Scientist: The target is an IS110 family transposase from Enterobacteriaceae.

Its sequence: MTVYIGIDIARRKFDAAELCDGAYRCKTFENTPAGFTALYNWLKADSIPDIHVCLKATGNYGTALATFLYEKNLKVSVVNPARIKGFAASELTRTKTDKADSRLIARFCKAAQPDPWRPVPAPSENFRL

The starting minibinder: QNYSIEELIDELENIRENLEEFKKLIRRAKRNGEDSSVLEAVYRFLKREKIQYRYMLRQALNQ

Folding the sequences together gives this model.
């Protein structure tokens, strides 16, 4: 069983929608490392083995979260907004009024199976504390 | 991706805020004897991002 997570990210917060077996559960988190940890614990609470997380590429607001989830060994995709907009159009857009960009992204994740994302490797010599 | 000067400043402030929060969590994890490796990996990545955004801002301001 695979759970699909859609994340609609903003500067200070993000909305997560978990799609499992046709049902949603949704929660909002702070776009901070504490919020990332809270999201991870929320995802693991159901003990579901297969998790696929999709983020819409909204500026760089999602980079820290995507990197955190990648380092937690979750399958993460960062997806071009145009692909999500195209998917929404194919669904006859009536779902957009549901306050549900995160739900749309979760449905896209399930339907399109986007490729995993990985961070660009950092040069270690430039980042010593 | 081309950013305006205002967008670069916003992105840098966002990175700075995240770096401070990650630093706090790393210190707390180390005090508690907890594994901080994931937090440190993200911290290192964000430090690199900060350097890149500072460079882009400098370039934009010198035009």
């Amino acid at each position: 069983m695979t759970v699909y997570i859609g994340i609609d990210i903003a500067r200070r917060k993000f909305d997560a929608a978990e799609l499992c077996d046709g049902a949603y559960r949704c929660k909002t988190f702070e776009n901070t490392p504490a919020g990332f940890t809270a999201l991870y614990n929320w995802l693991k609470a159901d003990s579901i083995p297969d998790i696929h997380v999709c983020l819409k590429a909204t500026g760089n607001y999602g980079t820290a979260l995507a990197t955190f989830l990648y380092e937690k060994n979750l399958k993460v995709s960062v997806v071009n907004p145009a692909r999500i907009k195209g998917f929404a159009a194919s669904e006859l857009t009536r779902t957009k009024t549901d306050k549900a960009d995160s739900r749309l992204i979760a449905r896209f994740c399930k339907a399109a199976q986007p490729d995993p994302w990985r961070p660009v490797p950092a040069p270690s010599e430039n980042f010593r504390l | 991706q081309n950013y305006s000067i205002e967008e670069l400043i916003d992105e840098l402030e966002n990175i700075r805020e995240n770096l401070e929060e990650f630093k706090k969590l790393i210190r707390r994890a180390k005090r508690n004897g907890e594994d901080s490796s994931v937090l440190e990996a993200v911290y290192r990545f964000l430090k690199r991002e900060k350097i890149q955004y500072r460079y882009m801002l400098r370039q934009a301001l010198n035009q």

Colleague: Every structure and binding effect here comes from computed models of the complex, not from measurement.

Scientist: The first mutant combines the binder edits E6A, N14F and Y53L. Glu6 has no steady contact, Asn14 grazes target Arg11, Asn60 and Tyr61, and Tyr53 rests against Asn60 and hydrogen-bonds to it. Any binding penalty?

Colleague: None; the prediction is a bonus, and this mutant becomes the baseline. Phe14 lies against target Arg11, Asn31 and Tyr61, while Leu53 only brushes Asn60 and Ala6 stays clear. The ring probably covers surface that asparagine leaves open, though this mutant alone cannot assign the credit.

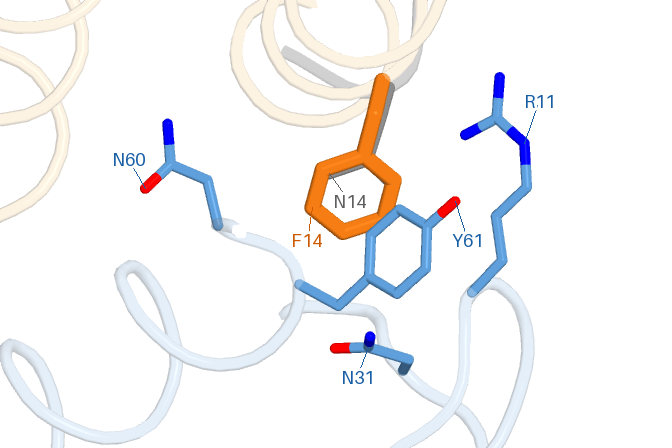
N14F beside target Arg11, Asn31, Asn60 and Tyr61, with the old side chain gray, the new one orange and the target's residues blue. In every panel, a dashed line is a polar contact in that particular model; the discussion ignores those that don't recur across predictions.

Scientist: What affinity change is expected from L53Q, at the leucine that brushes target Asn60?

Colleague: None to speak of, so Leu53 stays. Gln53 hydrogen-bonds to Asn60, and binder Glu11 meets target Tyr61. The new bond may merely replace one with water.

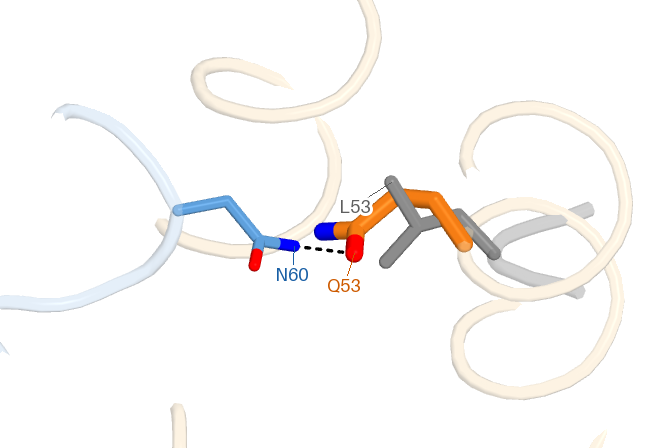
L53Q beside target Asn60.

Scientist: Binder Ala41 touches target Glu71, Phe45 covers target Thr63, Thr67 and Pro119, and Arg48 skims target Ala122. Would A41Q, F45K and R48H together hurt the binder's grip?

Colleague: Yes, predicted binding weakens, and the baseline stands. Gln41 still touches Glu71, Lys45 forms a salt bridge with it but leaves Thr63, and His48 meets target Pro123. An exposed charge pair may be poor compensation for an aromatic ring, but the edits aren't separated.

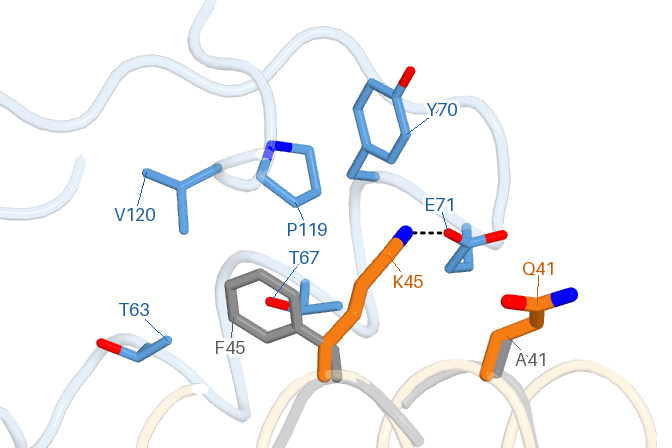
F45K and A41Q near target Thr63, Thr67, Glu71 and Pro119.

Scientist: Binder Glu17 forms a salt bridge with target Arg11. Is there a penalty for E17Y?

Colleague: Yes, a predicted penalty, so Glu17 stays. Tyr17 gives up the bridge and leans on target Thr32, while binder Asn18 gains a hydrogen bond to the backbone of target Asn31. For tyrosine, the exchange apparently doesn't pay.

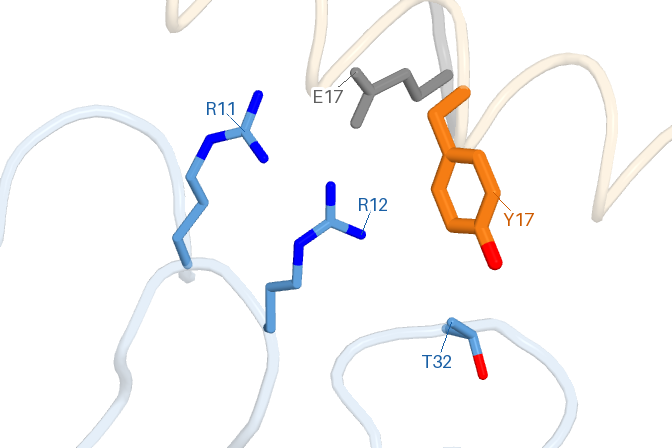
E17Y near target Arg11, Arg12 and Thr32.

Scientist: And the expected affinity change for E17D, which shortens that bridging side chain but keeps its charge?

Colleague: A decrease, so it is dropped. Asp17 loses the bridge to target Arg11 and only grazes target Arg12. An acid here seems to need glutamate's reach to be useful.

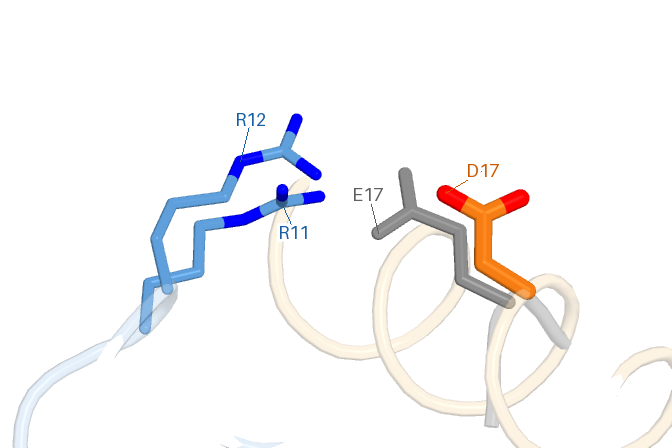
E17D beside target Arg11 and Arg12.

Scientist: Binder Asn18 makes only glancing contact with target Asn31, Phe36 and Ala64. Would N18M loosen the grip?

Colleague: No, predicted binding improves greatly, and Met18 joins the baseline. It settles against all of those residues and target Pro33, and binder Glu11 gains a hydrogen bond to target Asn60. A longer, flexible, nonpolar side chain probably fills a largely hydrophobic hollow that asparagine hardly reaches.

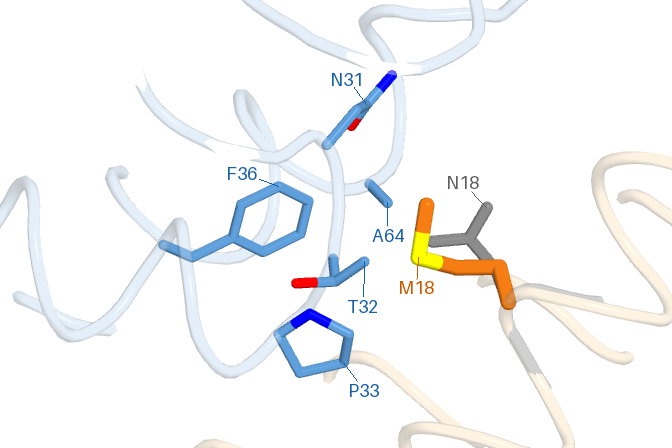
N18M among target Asn31, Pro33, Phe36 and Ala64.

Scientist: Binder Phe14 lies against target Arg11, Asn31 and Tyr61. Does F14I cost anything?

Colleague: Yes, the computed penalty is large, so Phe14 stays. Ile14 keeps Arg11 and Tyr61 but loses Asn31. Binder Asp10 also loses its hydrogen bonds to Arg11 and Tyr61, and binder Glu17 its salt bridge. The flat ring may support this polar network in a way that branched isoleucine cannot.

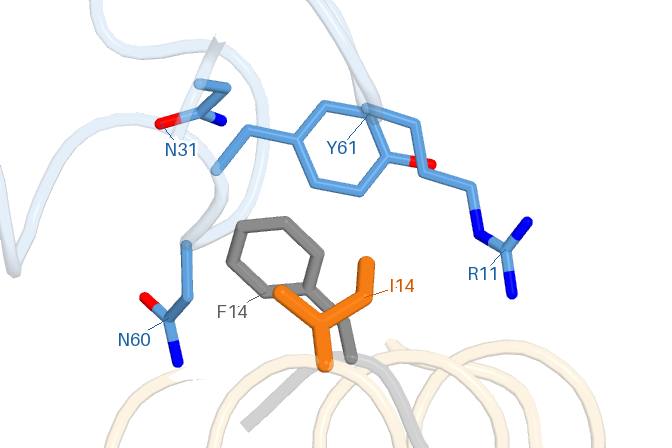
F14I near target Arg11, Asn31, Asn60 and Tyr61.

Scientist: Binder Met18 nestles among target Asn31, Pro33, Phe36 and Ala64. How is affinity expected to move with M18F?

Colleague: Sharply down, so Met18 remains. Phe18 touches much the same surface, with target Thr32 replacing Pro33. That hardly explains so large a drop; perhaps a rigid ring fits poorly where methionine can bend.

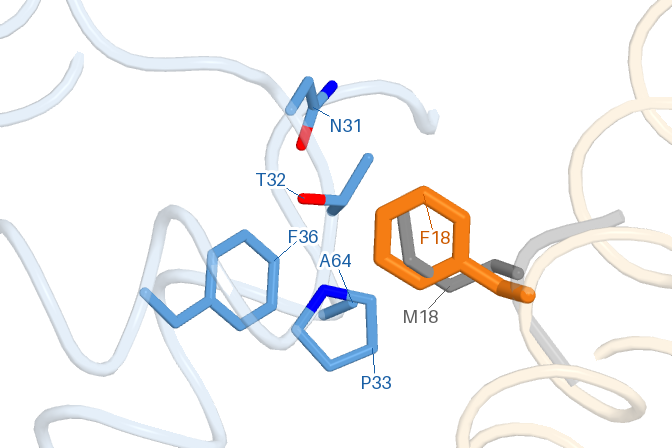
M18F among target Asn31, Thr32, Pro33, Phe36 and Ala64.

Scientist: Binder Glu11 touches and hydrogen-bonds to target Asn60, Val42 sits against target Thr67 and Phe68, and Tyr55 has no lasting contact. Would E11D, V42Y and Y55A together hurt binding?

Colleague: Yes, the prediction is far worse, and none is kept. The model cannot place this mutant reliably, so its contacts are unknown. Tyrosine might be too bulky for valine's place, but the other edits could contribute.

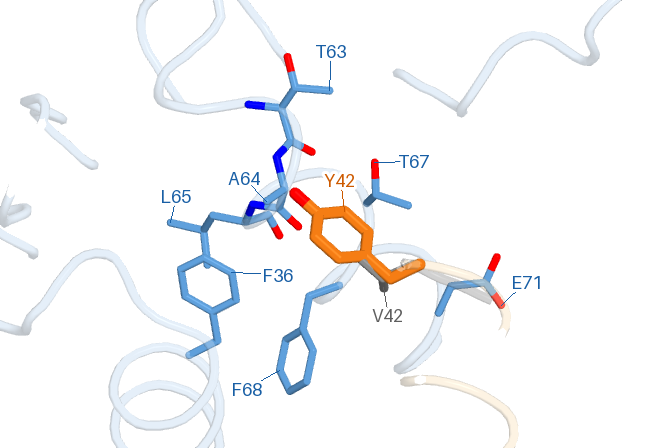
V42Y laid onto the baseline's pose, near target Ala64, Thr67, Phe68 and Glu71.

Scientist: Any penalty from V42I alone, at that valine against target Thr67 and Phe68?

Colleague: Yes, one is predicted, and Val42 stays. Ile42 keeps those partners, but binder Val38 loses target Phe68 and Lys72, and binder Met18 loses target Asn31. Although binder Asp10 and Glu11 gain contacts, the extra carbon seems to nudge the second helix out of a close fit.

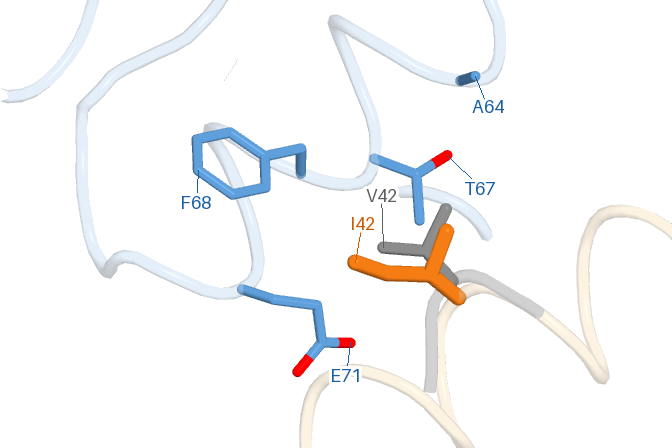
V42I near target Ala64, Thr67, Phe68 and Glu71.

Scientist: What is the expected change for E11M, replacing the binder glutamate that touches and hydrogen-bonds to target Asn60?

Colleague: An increase in affinity, and Met11 enters the baseline. It lies against Asn60 and hydrogen-bonds to it through its own backbone. Binder Phe14 also gains Asn60, though Met18 loses target Pro33. Methionine may cover this loop without the cost of stripping water from a charge.

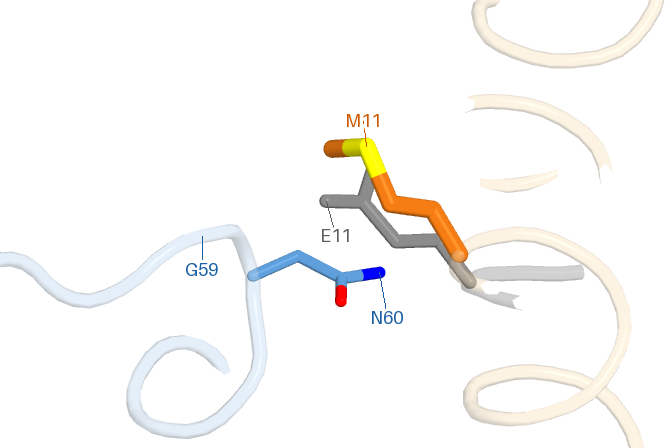
E11M beside target Gly59 and Asn60.

Scientist: Binder Gln52 hydrogen-bonds to target Arg128. Would Q52M weaken the hold?

Colleague: No, modelled binding holds steady, and the baseline is unchanged. Met52 has no stable contact, which suggests that this peripheral hydrogen bond is worth little.

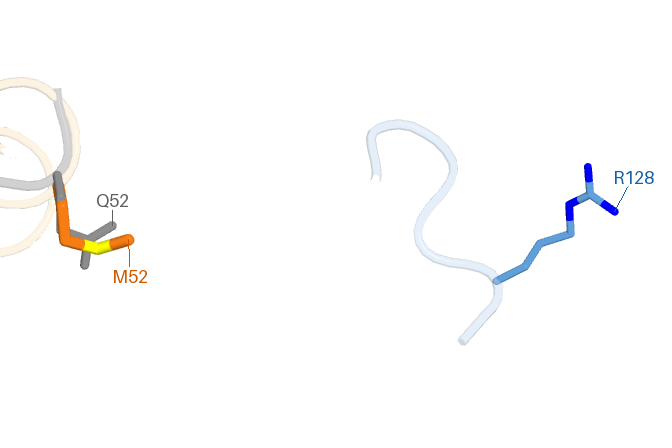
Q52M near target Arg128.

Scientist: Binder Phe22 rests on target Pro33 and Phe36, Ala41 on target Glu71, and Phe45 on target Thr63, Thr67 and Pro119. Any penalty for combining F22Y, A41L and F45H?

Colleague: Yes, a large predicted one, so all are discarded. Tyr22 and Leu41 keep the same partners. His45 leaves Thr63 and hydrogen-bonds to target Glu71 and the backbone of target Val120, while binder Val38 loses target Phe68 and Lys72. Added bulk or polarity may unsettle the hydrophobic packing, but no single edit can be blamed.

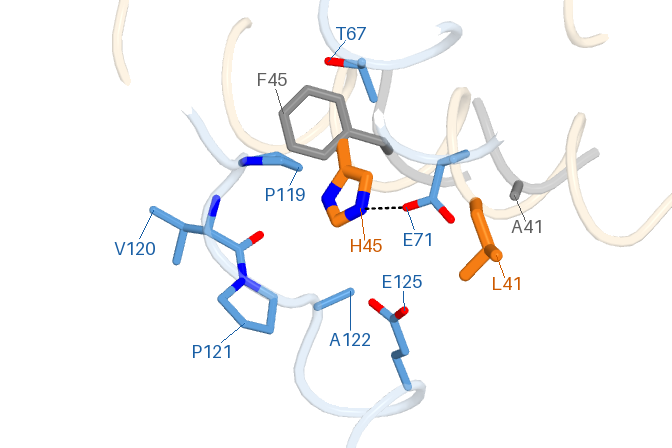
F45H and A41L near target Thr67, Glu71, Pro119 and Val120.

Scientist: Binder Glu21 touches target Pro33, Arg48 now lies along target Ala122 and Pro123, and Gln52 bonds to target Arg128. What affinity change is expected from E21A, R48A and Q52M together?

Colleague: Essentially none, so the baseline stands. Ala21 still touches Pro33, while Ala48 and Met52 have no steady partners. The original side chains all look dispensable, unless their effects cancel.

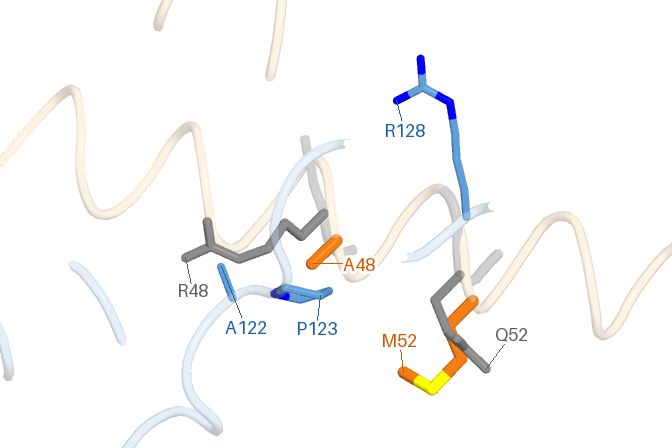
R48A and Q52M near target Ala122, Pro123 and Arg128.

Scientist: Would R48L alone hurt the grip, given that arginine's contact with target Ala122 and Pro123?

Colleague: No, predicted binding stays level, and Arg48 is retained. Leu48 makes no lasting contact, so touching this part of the target's loop probably adds little.

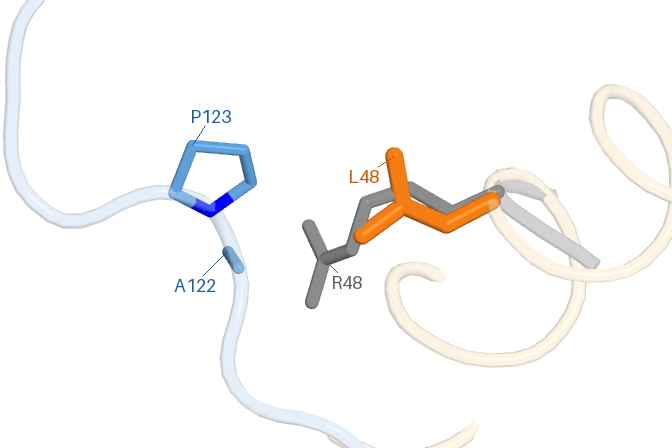
R48L near target Ala122 and Pro123.

Scientist: Back at binder Glu17 and its salt bridge to target Arg11, does E17F carry a penalty?

Colleague: None is predicted, and no bonus either, so Glu17 stays. Phe17 rests on target Thr32, which may offset the lost bridge. Tyrosine makes the same trade and fares worse, though on an earlier baseline. Its hydroxyl or the different surroundings could matter; the contacts don't settle it.

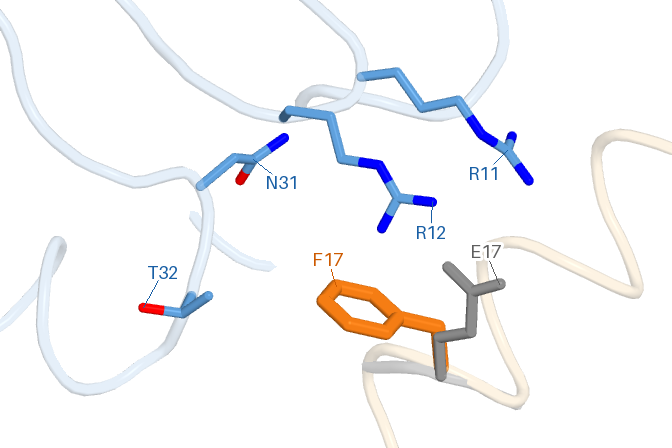
E17F near target Arg11, Arg12, Asn31 and Thr32.

Scientist: Binder Phe14 now contacts target Arg11, Asn60 and Tyr61. What is expected of F14N, which restores the starting residue?

Colleague: A decrease in affinity, so Phe14 is kept. Asn14 hydrogen-bonds to Asn60 and touches Tyr61, but no longer covers Arg11, which pairs with binder Glu13. This isolates the ring's contribution and suggests that its broad surface is worth more than those polar contacts.

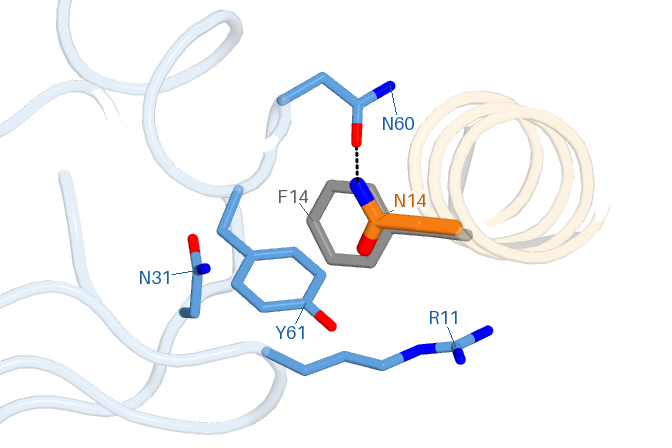
F14N near target Arg11, Asn31, Asn60 and Tyr61.

Scientist: Binder Ile51 has no steady target contact. Would I51A hurt binding?

Colleague: No, it is predicted to hold steady, and the baseline stays. Ala51 only skims target Glu125, so this position seems to lie outside the working interface.

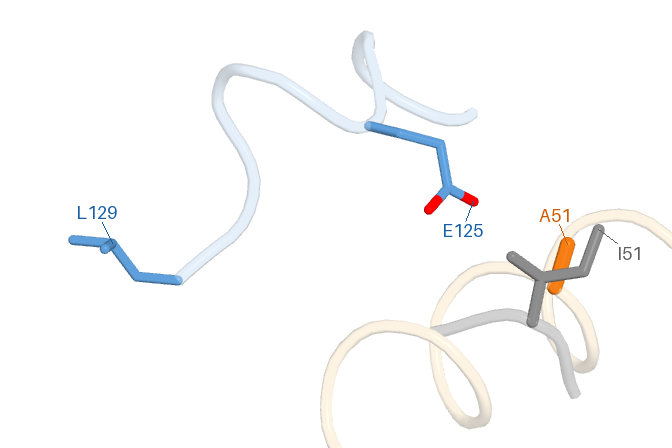
I51A near target Glu125 and Leu129.

Scientist: Which design comes out best overall?

Colleague: The one carrying E6A, E11M, N14F, N18M and Y53L. It is predicted to bind far better than the start, with a confidently modelled interface.

Its sequence: QNYSIAELIDMLEFIREMLEEFKKLIRRAKRNGEDSSVLEAVYRFLKREKIQLRYMLRQALNQ

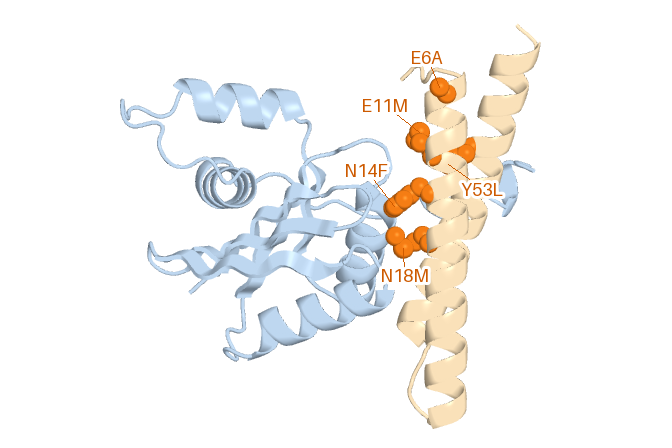
The final complex, with the target pale blue, the binder pale orange and side chains that differ from the start as orange spheres.

Scientist: So what does this target want from a binder?

Colleague: The predictions favor nonpolar side chains of particular shapes on the binder's first helix: Met11 against target Asn60, the flat ring of Phe14 across target Arg11 and Tyr61, and flexible Met18 reaching target Phe36 and Ala64. Binder Asp10 and Glu17 pair with Arg11, although phenylalanine serves about as well at 17.

They also favor keeping binder Phe22 on target Pro33 and Phe36, and preserving the second helix's fit: compact Val38, Ala41 and Val42 along the target helix bearing Phe68 and Glu71, and Phe45 over target Thr63, Thr67 and Pro119. Of these, only Val42 is tested alone. Binder positions 21, 48 and 51 to 53 look tolerant.

The models argue against isoleucine or asparagine at binder position 14, aspartate or tyrosine at 17, phenylalanine at 18, and extra bulk at 42. Hydrophobicity seems to help only where the shape fits, and a new hydrogen bond or salt bridge does not by itself improve predicted binding.